# Substitutions in a minibinder against a PIN domain-containing protein

The site on this PIN domain-containing protein from Pseudomonadota posed a mixed chemical problem: a binder had to cover aliphatic side chains on helices while accommodating nearby charges, amides and exposed loop backbone. The starting binder had 63 residues and two helices.

Target sequence: MLAVDTNVVVRIVANDDPEQSPRAVALFERERIFLTKTVLLETEWVLRFSYKLSRETVVCALRKVIGLQQVEVETIGVVAKALDWHEQGMDFADALHLAGSTKAIEFATFDEKLIKLAQRLQAKGIVAV

Starting binder: QHLSLSLREAFRSLFPVNYIIFKLNMERLEKQARNGGDKEKILRKIREQREYFREFFERYLKQ

Structure prediction before any mutation:
């Protein structure tokens, strides 16, 4: 099993580099791939801001990547939940933090917009600092 | 957990995303050419991107 960095994932998703994308594809053909939460977080940022893709397109792309036969994801349940919240308007970093807080009673933040959104989505207990 | 998809089916699933990005890249390159970029270099990049996208389709999407 091989862990890959963000650039390898982006070469797969975007498939727009005639030199590097075939190499990334060959890697996925011969290896079992492990994706960390932080690689997925960075991939979302690259697709949103470097590739200027819509939130809907990015969520679609990430769901397809984590669903690949040769891919195993760190804490797949957390990532799947974070993608659901991201699709509904939550920032992906916030969604991963909140979904990943499985051992905590509550999640504390200064972000009033996050508090309102998390309450509307019936996410776990969230409190203002 | 594992999702049982062949690699070919996986890339078919990503095709809509690849097509959006391909179109955006072509638009960017065409704009650079109109705005005084190095036209010979830009045309080479356009040909490379088109050929790569076509070859990907034949290898993974047509079958």
């Amino acid at each position: 099993m091989l862990a890959v960095d963000t650039n390898v994932v982006v070469r797969i998703v975007a498939n727009d580099d005639p030199e590097q994308s075939p190499r990334a594809v060959a890697l996925f053909e011969r290896e079992r791939i492990f994706l960390t939460k932080t690689v997925l977080l960075e991939t979302e940022w690259v697709l949103r801001f470097s590739y200027k893709l819509s939130r809907e397109t990015v969520v679609c792309a990430l769901r397809k990547v984590i669903g690949l036969q040769q891919v195993e994801v760190e804490t797949i349940g957390v990532v799947a939940k974070a993608l659901d919240w991201h699709e509904q308007g939550m920032d992906f970093a916030d969604a991963l933090h909140l979904a990943g807080s499985t051992k905590a009673i509550e999640f504390a933040t200064f972000d009033e917009k996050l508090i309102k959104l998390a309450q509307r989505l019936q996410a776990k207990g969230i409190v203002a600092v | 957990q594992h999702l049982s998809l062949s690699l070919r089916e996986a890339f078919r699933s990503l095709f809509p995303v690849n097509y959006i990005i391909f179109k955006l890249n072509m638009e960017r390159l065409e704009k650079q050419a109109r705005n005084g970029g190095d036209k010979e270099k830009i045309l080479r990049k356009i040909r490379e991107q088109r050929e790569y996208f076509r070859e990907f389709f034949e290898r993974y999407l047509k079958q």

All structures and binding changes were computed predictions, not laboratory measurements. Each mutant was compared with its parent, the best design at that point. Residues belong to the binder unless assigned to the target.

1. Q49->N shortened a helix 2 glutamine that hydrogen-bonded to the backbone of target D16. The predicted grip on the target loosened, and the parent was kept. N49 rested against target P18 without that bond, probably because its amide fell short.

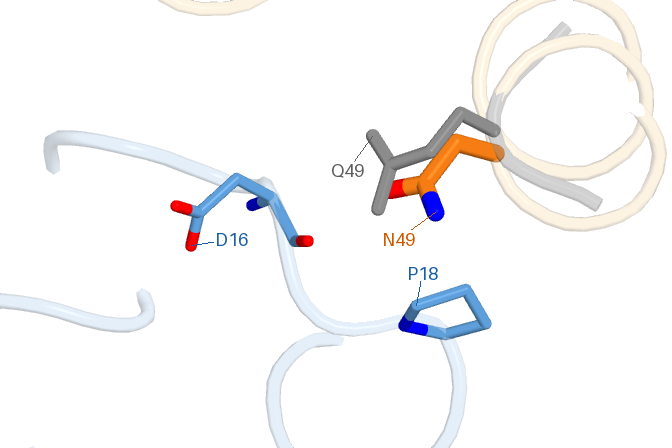
Q49->N beside target D16 and P18, with the old side chain gray, the new one orange and target residues blue. Here and below, any dashes link polar atoms that lie close in one sampled model; the text goes by what most predictions agree on, which may be fewer bonds.

2. L5->T and S6->Q altered loop residues that grazed target Q69 (L5 also G67), while N18->V removed a helix 1 hydrogen bond to the backbone of target V13. Binding dropped sharply, per the model, and the mutant was discarded. No reliable bound arrangement emerged. Valine's side chain cannot hydrogen-bond, but the loop substitutions may also have contributed.

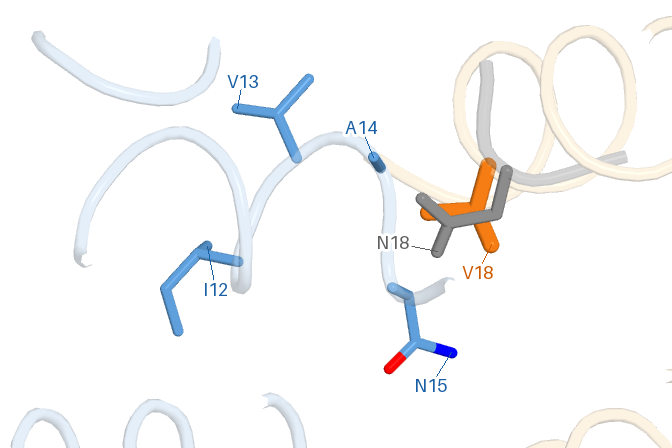
N18->V beside target I12, V13, A14 and N15.

3. S6->T added a methyl group to the loop serine that brushed target Q69. The computed strength of binding grew, and T6 was carried forward. It touched target L68 and Q69 only lightly, but L5 now packed against target K64 and G67, while V17 left target A61. The branched threonine may have settled the loop in a way that suited its neighbour.

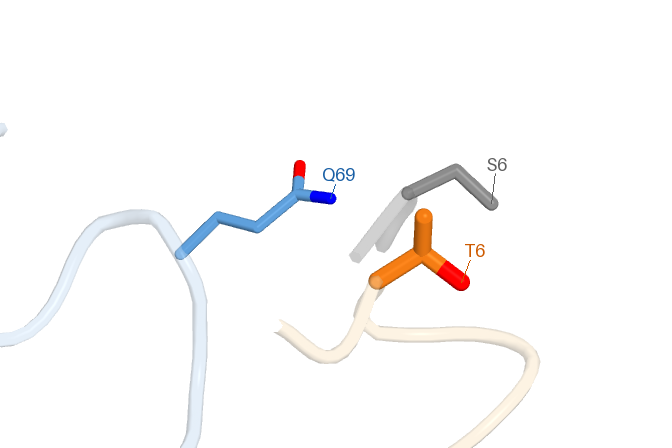
S6->T beside target Q69.

4. N25->D replaced a helix 1 amide hydrogen-bonded to target D16, and F56->I replaced a helix 2 ring lying against target N15. Together they yielded a looser predicted binder and were not kept. I56 still met target N15 and Y52 gained target D16, but D25 had no stable partner and Y60 lost its hydrogen bond to target E29. Charge repulsion or the missing ring could have been responsible.

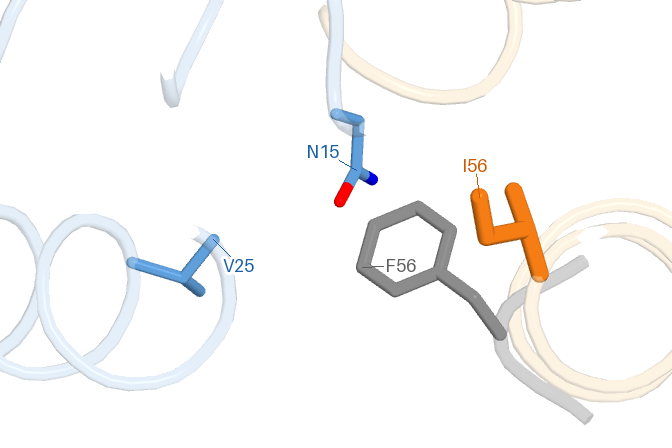
F56->I beside target N15 and V25.

5. V17->L lengthened a helix 1 side chain in contact with target T57. The modelled result was a gain in binding, and this mutant became the parent. L17 reached target L53 as well as T57, suggesting fuller coverage of a hydrophobic patch. Elsewhere, Y60 gained contact with target V25, L14 left target K64, and N25 lost its bond to target D16.

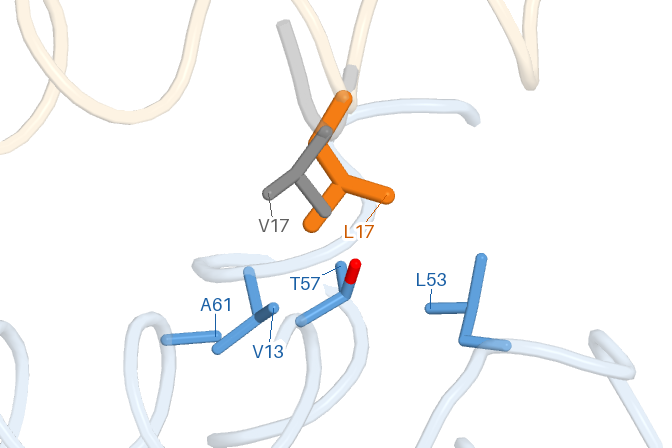
V17->L among target V13, L53, T57 and A61.

6. L7->R, S13->D and L14->M altered helix 1, where L7 touched target F28, E29 and L68, S13 touched target K64, and L14 touched target A61. The set was predicted to be strongly detrimental and was discarded. R7 hydrogen-bonded to target E29 and Q69, D13 formed a salt bridge with target K64, and M14 met target I12, V13 and K64. However, L3 and L5 lost contacts, including the backbone bond from L5 to target G67. The new polar interactions perhaps could not repay a disturbed loop and the cost of desolvating charges.

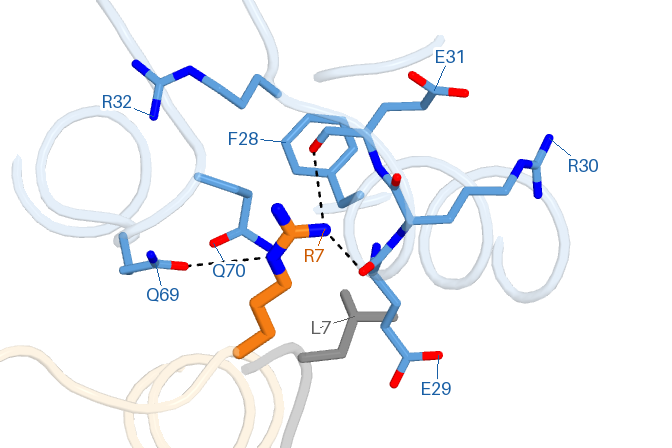
L7->R near target F28, E29, Q69 and Q70, with the old binder laid onto the new pose.

7. K39->R exchanged basic residues at a helix 2 position with no lasting target contact. The predicted grip neither tightened nor loosened, and K39 stayed. Arginine also found no partner, as expected away from the interface.

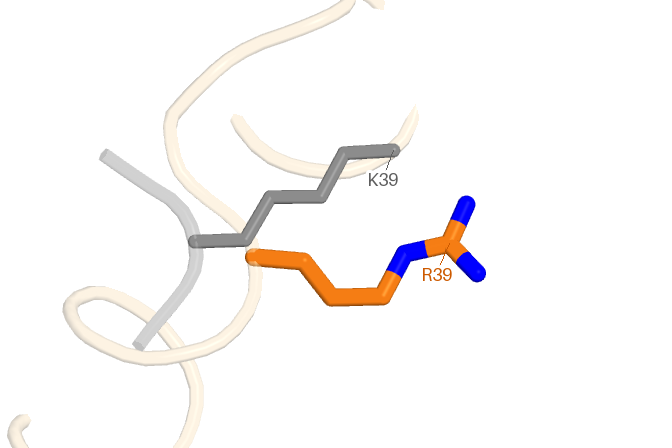
K39->R, with no target residue close enough to be drawn.

8. T6->I, L14->I and Q49->E were tried together. T6 had skimmed target L68 and Q69, L14 had met target A61, and Q49 had engaged target P18 and the D16 backbone. Modelled binding fell steeply, and the parent stood. The mutant could not be placed with confidence, so contacts offered no explanation. A carboxylate near target D16 or a beta-branched residue in helix 1 were possible liabilities.

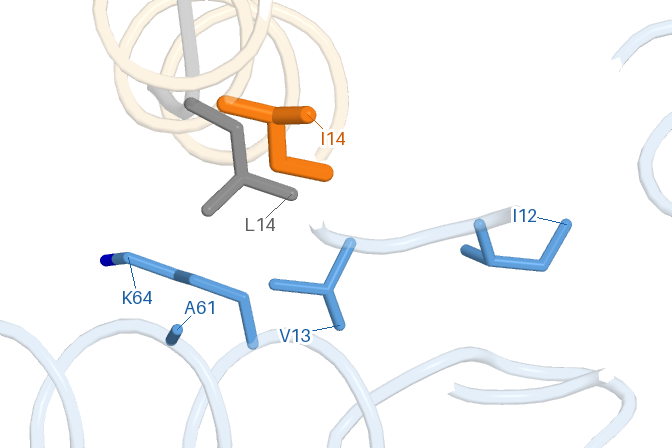
L14->I near target I12, V13, A61 and K64, with the mutant laid onto the parent's pose.

9. S13->Y put a large ring on helix 1 where serine touched target K64. The computed strength of binding persisted, and S13 was retained. Tyrosine met the same lysine, while L3 lost target G67. The added bulk apparently found nothing further to cover.

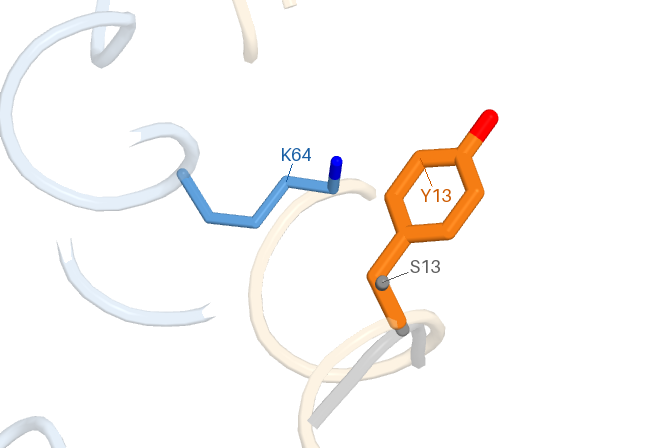
S13->Y beside target K64.

10. N25->D, now alone, changed an amide that only grazed target D16 in this parent. It yielded a binder predicted to match the parent and was not adopted. D25 lay near the like charge of target D16 at no evident cost. This hinted that F56->I had caused the loss in mutant 4, although N25 had a hydrogen bond to lose in that earlier parent.

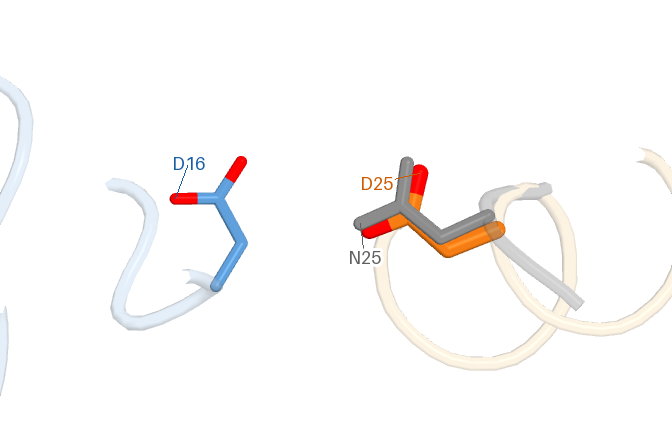
N25->D beside target D16.

11. L5->Y enlarged a loop residue that lay against target K64, G67 and L68 and paired its backbone with those of target G67 and Q69. The predicted result was parity with the parent, which was kept. Y5 preserved these contacts and added hydrogen bonds to the backbone of target R63 and K64. Meanwhile, L7 packing and an R59 salt bridge to target E29 disappeared, possibly offsetting the gains.

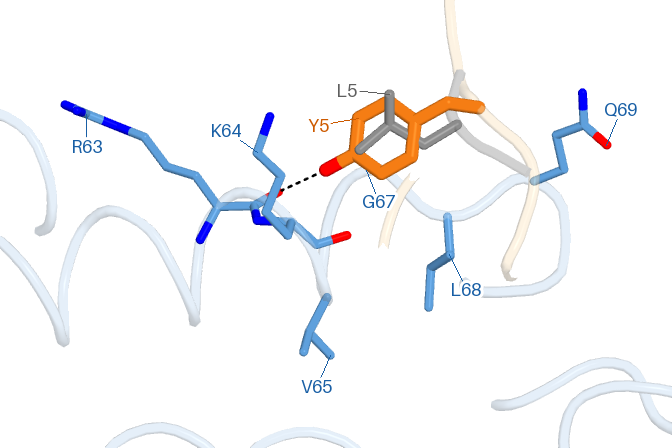
L5->Y beside target R63, K64, G67, L68 and Q69.

12. Y52->V removed a helix 2 ring that hydrogen-bonded to target N15 and packed against target N15, P18, S21 and P22. The substitution was predicted to be highly detrimental and was rejected. Valine reached only target P18. New contacts elsewhere apparently could not replace the tyrosine's broad surface and hydroxyl group.

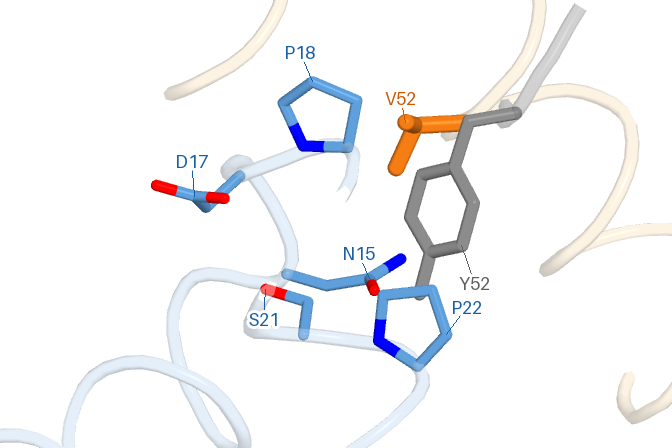
Y52->V among target N15, P18, S21 and P22.

13. A10->F enlarged a helix 1 residue touching target L68, and Q49->N shortened the glutamine that engaged target D16 and P18. The modelled grip tightened, and both were carried forward. F10 spread across target K64, V65 and L68, and L3, S13 and L14 gained interactions with target K64. N49 kept only target P18. Because Q49->N alone had been unfavourable on an earlier parent, F10 was the likelier source of the gain, though it was not tested separately.

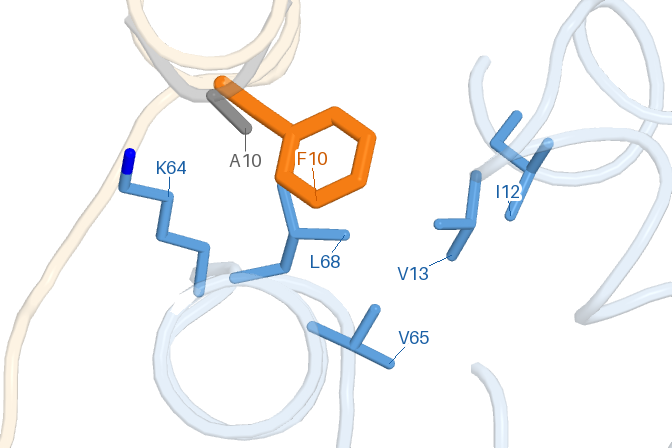
A10->F among target I12, V13, K64, V65 and L68.

14. E48->Y, N49->L and Y52->M were tried on helix 2. E48 had grazed target P18, N49 had rested on it, and Y52 had spanned target N15, P18, S21 and P22. Binding dropped, per the model, and none was kept. Y48 packed against target P18, L49 brushed target D16, and M52 lay along target D16, D17 and P18. Losing the Y52 contacts plausibly hurt, as in mutant 12, but the effects were not separated.

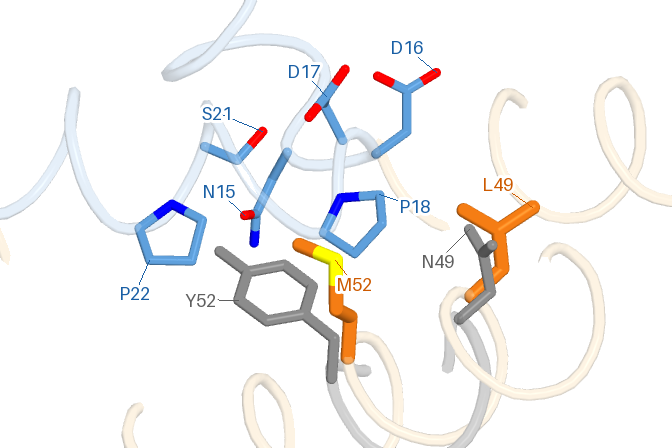
Y52->M and N49->L near target N15, D16, D17, P18, S21 and P22.

15. I20->F changed a helix 1 residue without a stable target contact, E48->A trimmed the glutamate skirting target P18, and Y60->W replaced a helix 2 tyrosine hydrogen-bonded to target E29. The predicted strength of binding grew, and all three entered the parent. F20 reached target L53, A48 sat against target P18, and W60 covered target V25 and E29. Each added packing that may have helped, but none could be credited individually.

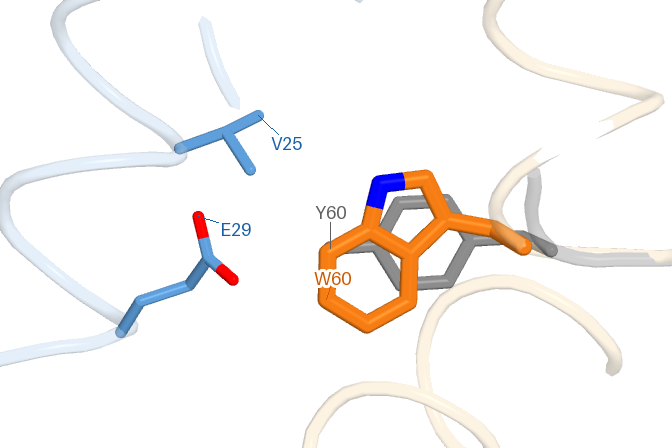
Y60->W beside target V25 and E29.

16. F10->W enlarged the ring seated among target I12, K64, V65 and L68. It yielded a looser binder in the model, so F10 stayed. W10 kept those partners and added target V13 and a hydrogen bond to the target K64 backbone, but L5 lost target L68 and L17 lost target T57. The indole was perhaps too large to fit without displacing other binder residues.

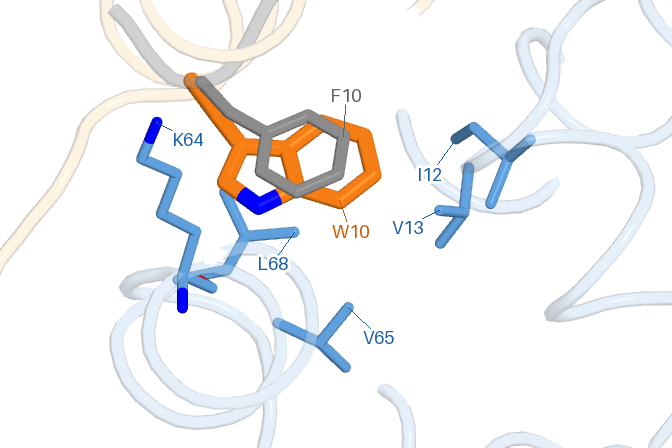
F10->W among target I12, V13, K64, V65 and L68.

17. L7->N, N18->M and W60->K replaced a leucine on target F28 and E29, an amide bonded to the backbone of target V13 and A14, and a ring on target V25 and E29. The computed result was a loss relative to the parent, which was retained. N7 hydrogen-bonded to target Q70, M18 touched target N15, and K60 formed a salt bridge with target E29. These probably compensated poorly for the lost packing and backbone bonds.

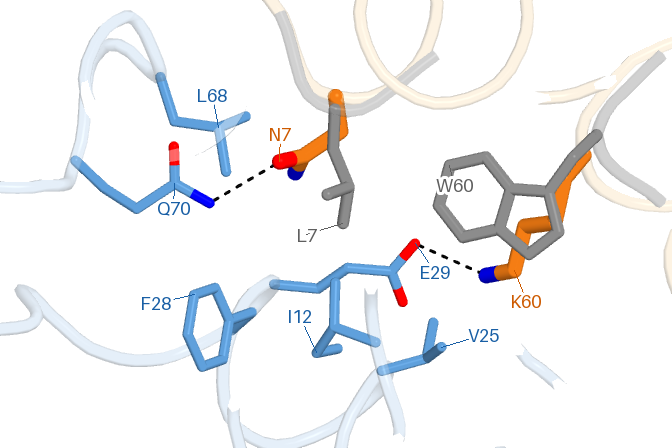
L7->N and W60->K near target V25, F28, E29, L68 and Q70.

The best design was mutant 15, which carried S6->T, A10->F, V17->L, I20->F, E48->A, Q49->N and Y60->W. It was predicted to bind far better than the starting binder, with a confidently modelled interface.

Final binder: QHLSLTLREFFRSLFPLNYFIFKLNMERLEKQARNGGDKEKILRKIRANREYFREFFERWLKQ

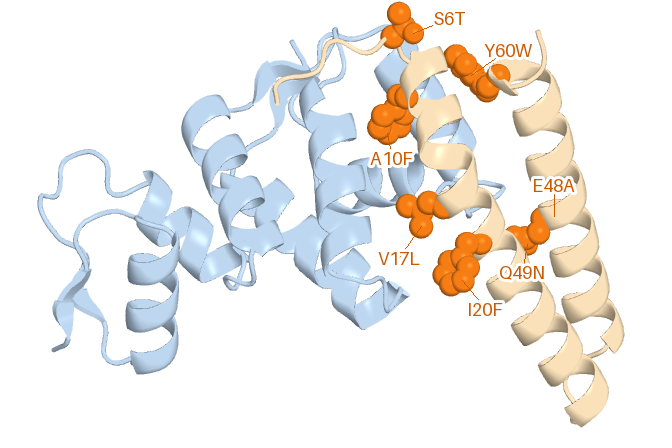
The final complex, with the target pale blue, the binder pale orange and side chains that differ from the start as orange spheres.

The predictions favored a hydrophobic helix 1 face with well-matched side chain sizes: phenylalanine at position 10 against target I12, K64, V65 and L68, and leucine at 17 against target L53 and T57, accompanied by L7, F11, L14, F20 and I21. On helix 2, they favored tyrosine at 52 against target N15, P18, S21 and P22; the evidence for aromatic rings at 56 and 60 came only from combined substitutions. Threonine was preferred at loop position 6, beside the backbone pairing of L5 with target G67 and Q69. Amides able to reach the target backbone also appeared useful: asparagine at 18 and, when tested alone, glutamine over asparagine at 49, although the best design carried the latter.

The predictions disfavored shrinking Y52, enlarging F10 to tryptophan, and combinations that traded hydrophobic packing for polar or charged groups, even when new salt bridges formed. The single substitutions tried at positions 5, 13, 25 and 39 offered no predicted advantage.